Researcher: The target is a helix-turn-helix transcriptional regulator, possibly one domain of a longer protein. The binder is a nanobody, and each chain is numbered sequentially from its first residue, not by an antibody scheme.
Target sequence: MPIIVDIDVMLAKRKMPVGVLAEKVGITPANLAVLKNGRAKAVRFTTLEALCEVLECQPGDLLRWESADRSHTATPSAGGPHPAVPSTQPTPLES
Starting nanobody: DVQLQASGGGSVQAGGSLRLSCVASQNILNFFLMGWYRQVPGSQRERVALISNKRTSYAGSVEGRFTISRDNAKNSIYLQMNNLKPEDSAVYYCRAWGDDSYWGQGTQVTVSS

A model of the two together, with the target as the first chain:
């Protein structure tokens, strides 16, 4: 489970239905569902920016990385030795 | 290259109205989201209004007084600002999201009491 998408966490914090998010950002509900459920192969930075604007959050609130050895919990101040920088490819969503 | 040209700013007395325009150098159907932001000196730019092909959204401070709209034929978005208050005085910027995100040049709005 390499990259985890936490859009549902932010939707709960903002008390925002997923359909409203799709409409406010200007992406289809199907495309948002693919991203939200962790099935997207890529996300455009402009889509990520727009999500952050509408949800009033940072990219790190929407994306995190977990290795097989360290999954389960949020990766808080427990002193992770390696900065796991999420790497998004600059490719459009594939159809 | 995408260019966004904002215009329509000016001076108006409190309670008055202004209409801002933002013209894009390309077809605005290429953008999935556009919007207006404003900046008061010494502060960060704040979101005022956003428009997609499905929905508009507004900052709470302007809801009910400002209306964002889009005209695809003119490659433009607009901000109709009614019942203006001195606290609406700012430089207003338009923004668009597509393959990249883009900012327009600002247009000054000054509301005197």
């Amino acid at each position: 489970m390499p990259i985890i998408v936490d859009i549902d966490v932010m939707l709960a914090k903002r008390k925002m239905p997923v359909g409203v998010l799709a409409e406010k950002v200007g992406i289809t509900p199907a495309n948002l569902a693919v991203l939200k459920n962790g099935r997207a192969k890529a996300v455009r930075f402009t889509t990520l920016e727009a999500l952050c604007e509408v949800l009033e959050c940072q990219p790190g609130d929407l994306l995190r990385w977990e290795s097989a050895d360290r999954s389960h919990t949020a990766t808080p101040s427990a002193g992770g030795p390696h900065p796991a920088v999420p790497s998004t490819q600059p490719t459009p969503l594939e159809s | 290259d995408v260019q966004l040209q904002a215009s329509g700013g000016g001076s108006v007395q409190a309670g008055g109205s202004l209409r801002l325009s933002c013209v894009a150098s390309q077809n605005i159907l290429n953008f999935f989201l556009m919007g207006w932001y404003r900046q008061v000196p010494g502060s960060q730019r704040e979101r005022v209004a956003l428009i997609s092909n499905k929905r508009t959204s507004y900052a709470g401070s302007v809801e009910g007084r400002f209306t964002i709209s889009r005209d695809n034929a003119k490659n433009s978005i607009y901000l109709q600002m009614n019942n203006l208050k001195p606290e609406d005085s700012a430089v207003y910027y338009c923004r668009a999201w597509g393959d990249d995100s883009y900012w327009g040049q600002g247009t000054q709005v000054t509301v005197s009491s």
How does the starting design sit?

Modeller: It leans on two helical stretches of the target and the loops beside them. In CDR1, Phe32 and Leu33 cover target Val25 and Ala50, and Phe32 also reaches Thr46. In CDR2, Ser52, Lys54 and Arg55 gather around target Glu23, while Arg55 and Ser57 lie against Lys24. In CDR3, Arg95 pairs with Glu49 and Glu53, Asp99 pairs with Arg44, Trp97 and Gly98 meet Thr46, and Ser101 hydrogen-bonds to Glu49. Framework residues Tyr37 and Arg47 hold Glu53, and Arg47 also forms a salt bridge with Glu56.

These are all computed structures and predicted binding effects; none of these nanobodies has been made or tested. The starting design is the first parent.

Researcher: Take Asp99Tyr, in CDR3. What does the aspartate do, and what does the mutation change?

Modeller: Asp99 forms a salt bridge with target Arg44. The mutant is far inferior by the score, so the parent stays. The model doesn't place Tyr99 reliably, so its contacts can't be read. A likely reason is charge: tyrosine has no negative charge to offer Arg44.

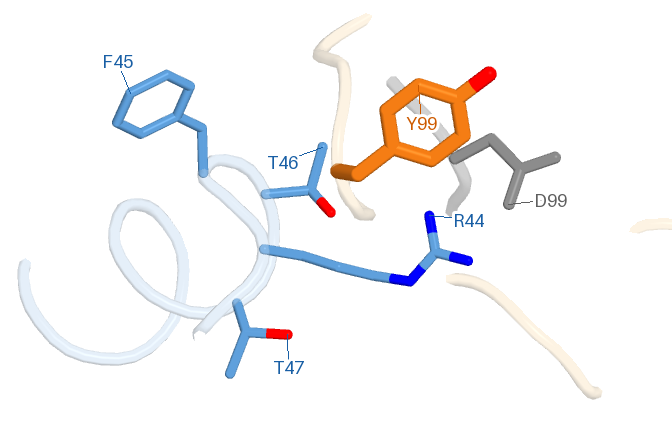
Asp99Tyr laid onto the parent's pose, with the old side chain gray, the new one orange, and target Arg44, Phe45, Thr46 and Thr47 blue. In every panel, a dashed line is a polar contact in that particular model; the text counts only contacts that most of the models share.

Researcher: And Ser52Thr, in CDR2?

Modeller: The Ser52 side chain hydrogen-bonds to the backbone of target Glu23. Predicted affinity decreases sharply with threonine, and the parent is kept. No trustworthy placement of Thr52 emerges. Threonine is only slightly larger and can still hydrogen-bond, so the contacts don't explain the size of the drop.

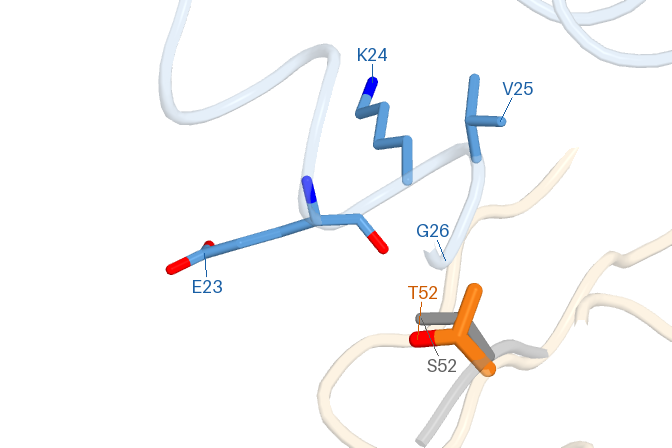
Ser52Thr laid onto the parent's pose, near target Glu23, Lys24, Val25 and Gly26.

Researcher: What about Arg95Phe, in CDR3?

Modeller: Arg95 forms salt bridges with two target acids, Glu49 and Glu53. The mutant is much inferior by the score, and the parent carries on. Phe95 has no dependable pose. Phenylalanine is uncharged, so it probably leaves both glutamates without their partner.

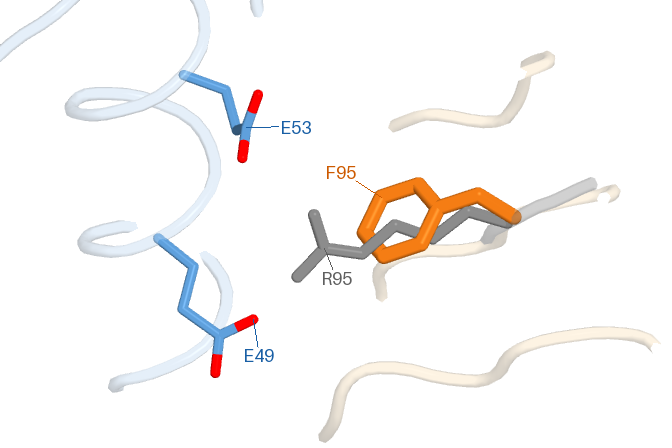
Arg95Phe laid onto the parent's pose, beside target Glu49 and Glu53.

Researcher: Consider a double mutant in CDR2, Leu50Thr + Ser57Asp.

Modeller: Leu50 only grazes target Val54, while Ser57 rests against Lys24. Together the mutations bring a large predicted loss of affinity, so neither is carried forward. Neither new side chain is placed with confidence. An aspartate near Lys24 looks reasonable by charge, so the contacts don't account for the result, and the pair can't be split into separate effects.

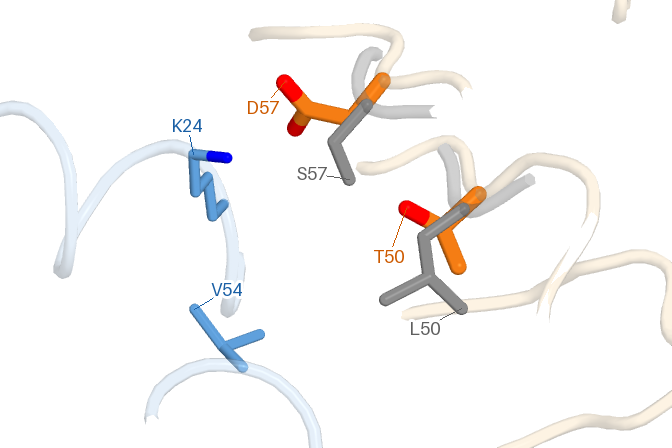
Leu50Thr and Ser57Asp, with target Lys24 and Val54.

Researcher: How does Leu33Trp fare, in CDR1?

Modeller: Leu33 sits against target Val25 and Ala50. Predicted affinity decreases by a wide margin, and the parent remains. The model is unsure where Trp33 goes. Size is a plausible cause: tryptophan is far bulkier than leucine, and this spot already lies close to the target.

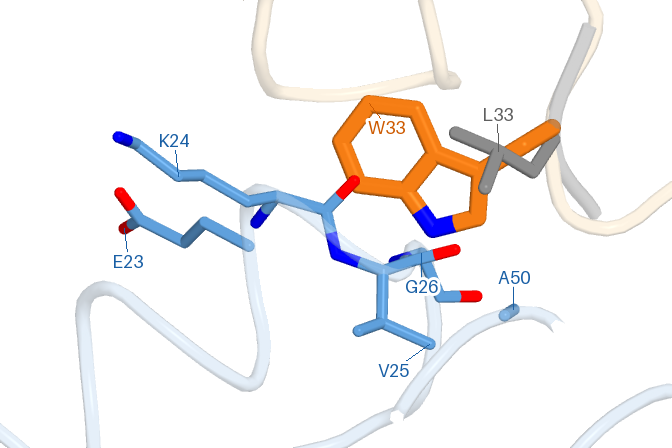
Leu33Trp laid onto the parent's pose, near target Glu23, Lys24, Val25, Gly26 and Ala50.

Researcher: Now one mutation in CDR2 and one in CDR3: Arg55Gly + Ser101Asp.

Modeller: Arg55 forms a salt bridge with target Glu23 and also touches Val20 and Lys24. Ser101 hydrogen-bonds to Glu49. By the score the double mutant is far inferior, leaving the parent in place. Neither replacement has a reliable pose. Asp101 would bring a negative charge towards Glu49, which may contribute, but the two effects can't be separated.

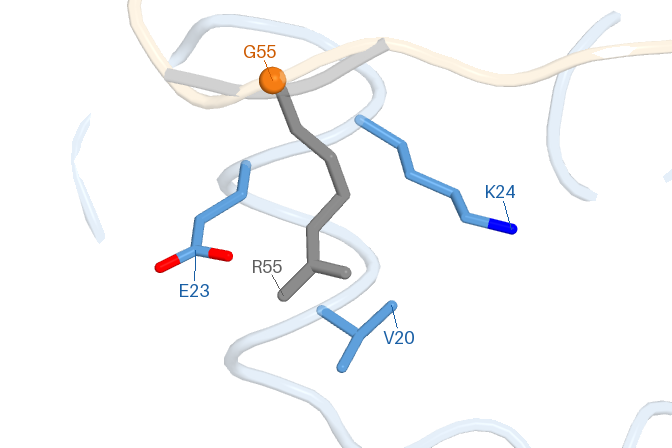
Arg55Gly laid onto the parent's pose, with target Val20, Glu23 and Lys24.

Researcher: And Leu33Ile + Arg55Pro?

Modeller: These are the same Leu33, against target Val25 and Ala50, and the same Arg55, around Glu23. The predicted affinity falls heavily, and the parent is unchanged. Both new residues are poorly defined in the model. Isoleucine is about as large and greasy as leucine, so bulk is not an obvious culprit, and nothing here shows which mutation does the harm.

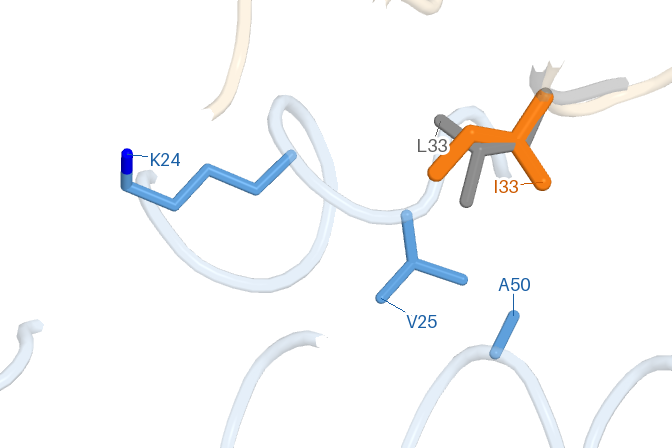
Leu33Ile, with target Lys24, Val25 and Ala50.

Researcher: What does Lys54Arg do, in CDR2?

Modeller: Lys54 lies against target Glu23. The mutant scores about level with the parent, which is retained. Arg54 makes the same contact with Glu23. That fits simple charge chemistry, since both side chains are positive and face an acid.

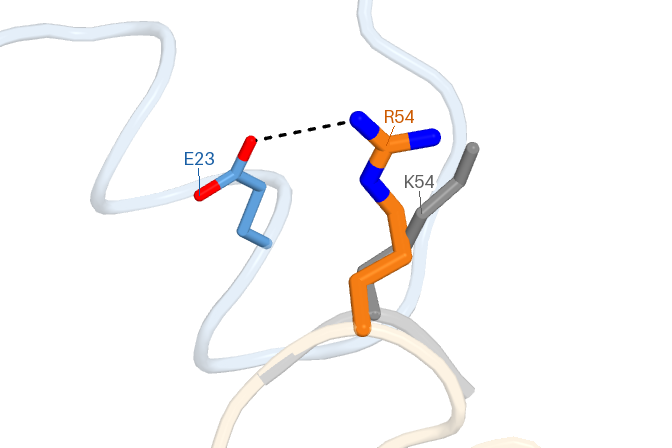
Lys54Arg beside target Glu23.

Researcher: Next, Ser52Leu + Asp100Tyr.

Modeller: Ser52 gives the hydrogen bond to the backbone of target Glu23, and Asp100, in CDR3, makes only marginal contact with Thr46. The double mutant is inferior by a large margin, so the parent holds. Neither new side chain settles into a confident position. Leucine can't replace the serine's hydrogen bond, which may matter, though Asp100Tyr can't be judged from this pair.

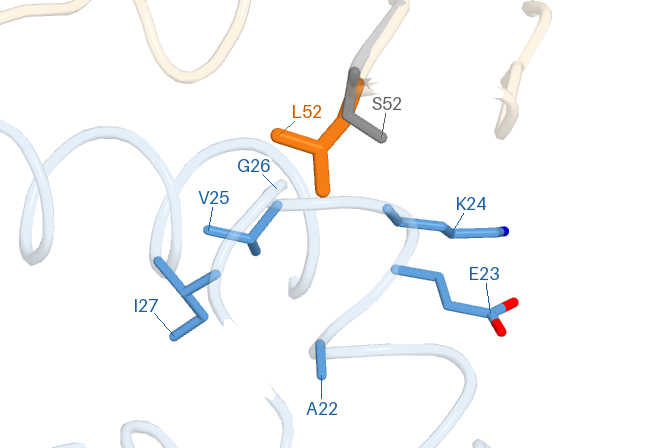
Ser52Leu laid onto the parent's pose, near target Ala22, Glu23, Lys24, Val25, Gly26 and Ile27.

Researcher: Then Arg95Leu + Ser101Phe, both in CDR3?

Modeller: Arg95 bridges target Glu49 and Glu53, and Ser101 hydrogen-bonds to Glu49. Predicted affinity again decreases greatly, and both mutations are dropped. The model gives no firm placement for either. Leu95, like Phe95 before it, lacks the positive charge those glutamates seem to call for, although Phe101 may share the blame.

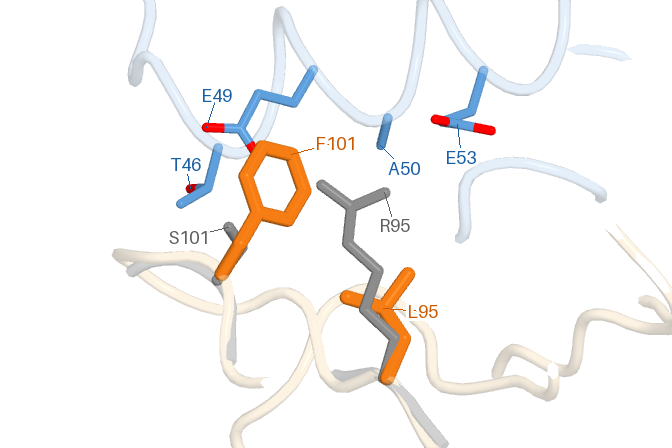
Arg95Leu and Ser101Phe laid onto the parent's pose, with target Thr46, Glu49, Ala50 and Glu53.

Researcher: Asp99Asn is a gentler change in shape than Asp99Tyr. What happens there?

Modeller: Asp99 is the salt-bridge partner of target Arg44. The asparagine mutant is far inferior by the score, and the parent stands. Asn99 isn't placed reliably. Because asparagine is close to aspartate in size but neutral, the likely loss is the charge itself.

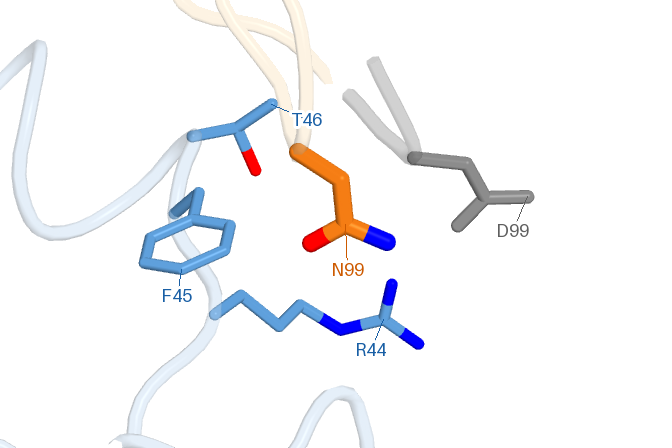
Asp99Asn laid onto the parent's pose, with target Arg44, Phe45 and Thr46.

Researcher: How about Trp97Tyr, in CDR3?

Modeller: Trp97 sits on target Thr46. The mutant shows a large predicted drop in affinity, and the parent is kept. Where Tyr97 ends up is unclear. It is still aromatic, so aromaticity alone evidently isn't enough; its polar hydroxyl may suit the spot poorly.

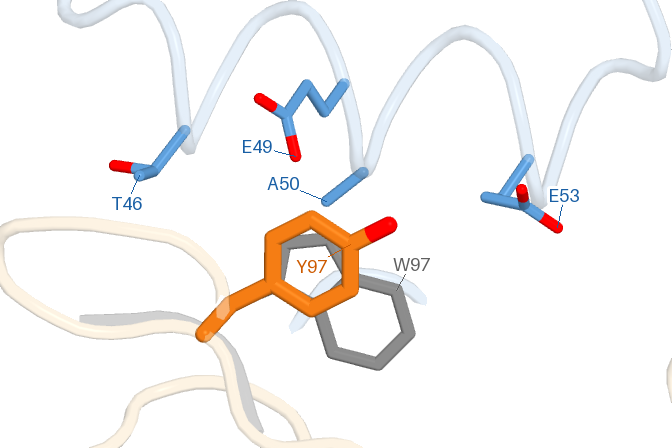
Trp97Tyr laid onto the parent's pose, near target Thr46, Glu49, Ala50 and Glu53.

Researcher: Ser52Thr can also be paired with a CDR1 mutation, as Leu29Asp + Ser52Thr. What do those positions do?

Modeller: Leu29 has no steady contact with the target, and Ser52 holds the backbone of Glu23. Here predicted affinity increases, and this double mutant becomes the new parent. Asp29 still has no steady contact. Thr52 keeps the hydrogen bond and adds contacts with Lys24, Val25 and Gly26, while Phe32 gives up Val25. Threonine's extra bulk may account for the added contacts. Since Ser52Thr alone does badly, Leu29Asp appears to matter in this pairing, but the contacts don't show how.

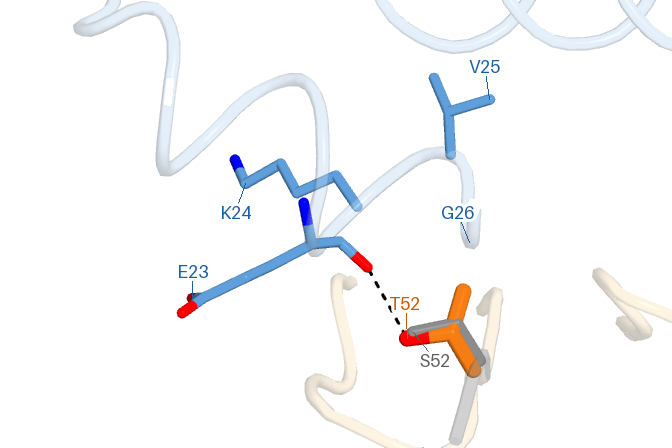
Ser52Thr in the double mutant, with target Glu23, Lys24, Val25 and Gly26.

Researcher: From that parent, consider Arg55Ala + Trp97Phe.

Modeller: Arg55 has its salt bridge with target Glu23 and contacts with Val20 and Lys24. Trp97 now touches Thr46 and Glu49 and hydrogen-bonds to Glu49. The double mutant is far superior by the score, and both mutations are carried forward. Ala55 still touches Glu23 and Lys24, and Phe97 lies against Glu49 and Ala50. Arg47 gains packing against Glu53, and the backbone of Thr56 hydrogen-bonds to Lys24, while Ser101 loses its bond to Glu49. Greasy Phe97 against Ala50 is a plausible help, but the gain belongs to the pair.

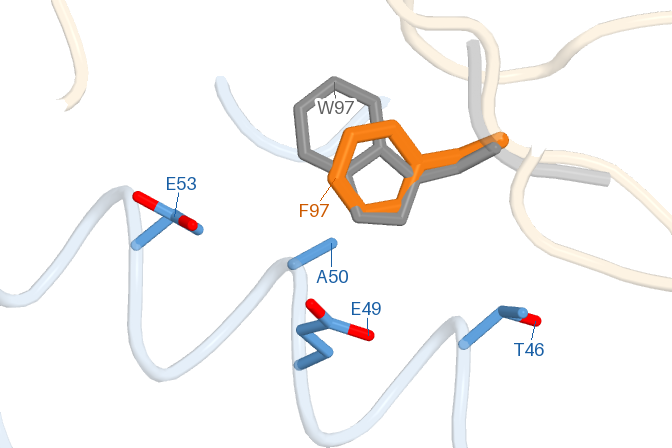
Trp97Phe, with target Thr46, Glu49, Ala50 and Glu53.

Researcher: What about Arg95Asn + Gly98Leu on this parent?

Modeller: Arg95 still bridges target Glu49 and Glu53, and the backbone of Gly98 hydrogen-bonds to Thr46. The mutant is much inferior by the score, so the parent stays. Neither Asn95 nor Leu98 has a confident pose. Asparagine is polar but uncharged, so it probably can't stand in for arginine; Leu98's share is unknown.

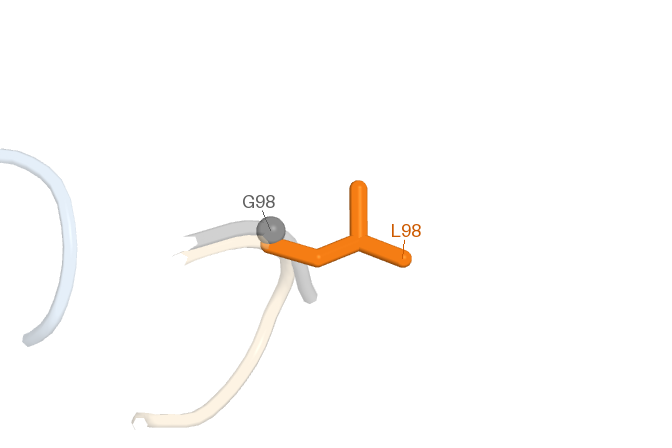
Gly98Leu laid onto the parent's pose, with no target residue close enough to be drawn.

Researcher: And Asp100Tyr by itself?

Modeller: Asp100 makes only slight contact with target Thr46. Predicted affinity increases, and the mutant becomes the parent. Tyr100 touches Thr46 just as lightly, so the contacts don't explain the gain.

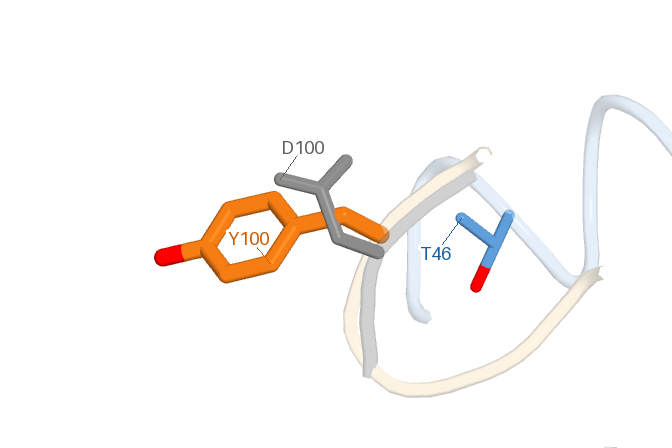
Asp100Tyr beside target Thr46.

Researcher: Consider Lys54Tyr + Ala55Asp, side by side in CDR2.

Modeller: Lys54 rests on target Glu23, and Ala55 touches Glu23 and Lys24. The double mutant is far inferior by the score, and the parent is retained. Tyr54 meets Glu23 and Gly26. Asp55 gains a salt bridge with Lys24 but sits near Glu23, and Arg47 loses its packing against Glu53. Repulsion between Asp55 and Glu23 is a likely cost, though Tyr54 may add to it.

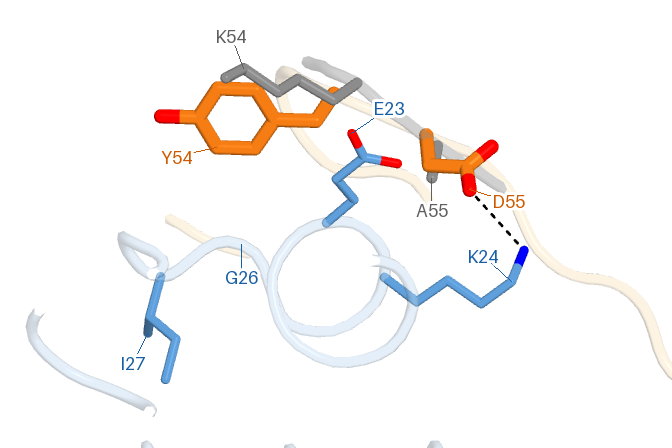
Lys54Tyr and Ala55Asp, with target Glu23, Lys24, Gly26 and Ile27.

Researcher: Which design is best overall, and how does it differ from the start?

Modeller: It is the parent carrying Leu29Asp, Ser52Thr, Arg55Ala, Trp97Phe and Asp100Tyr. By the score it is far superior to the starting design, and its modelled interface is confident.
Best design: DVQLQASGGGSVQAGGSLRLSCVASQNIDNFFLMGWYRQVPGSQRERVALITNKATSYAGSVEGRFTISRDNAKNSIYLQMNNLKPEDSAVYYCRAFGDYSYWGQGTQVTVSS

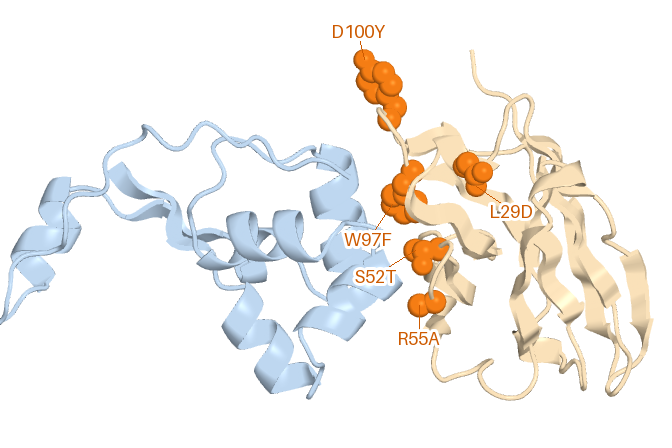
The whole final complex, target pale blue and nanobody pale orange, with the side chains that differ from the start as orange spheres.

Researcher: So what does this target want from a binder?

Modeller: The predictions favor matching its charges first. Position 95 wants a positive side chain for target Glu49 and Glu53: phenylalanine alone does badly, as do leucine and asparagine in pairs. Position 99 wants a negative one for Arg44, since even neutral asparagine fails. Position 54 accepts lysine or arginine against Glu23.

Position 52 favors a small side chain that can hydrogen-bond to the backbone of Glu23. Threonine is favored only alongside Asp29, and leucine does badly in its one pairing. Position 33 favors leucine, with tryptophan probably too large and isoleucine unresolved. At 97, phenylalanine does well beside Ala55, whereas tyrosine does badly in the original background.

Position 55 doesn't need its arginine: small, neutral alanine is part of a much better pair. Glycine, proline and aspartate there all appear in poor pairs, so their own effects stay uncertain. Tyrosine at 100 is favored in the improved background, for reasons the contacts don't show. Gly98 is best left alone on present evidence, though leucine there is tested only beside the loss of Arg95.

What to avoid, then, is neutralizing Arg95 or Asp99, and probably placing new negative charge near Glu23 or Glu49. A mutation's predicted effect can also depend on its background, as Ser52Thr shows.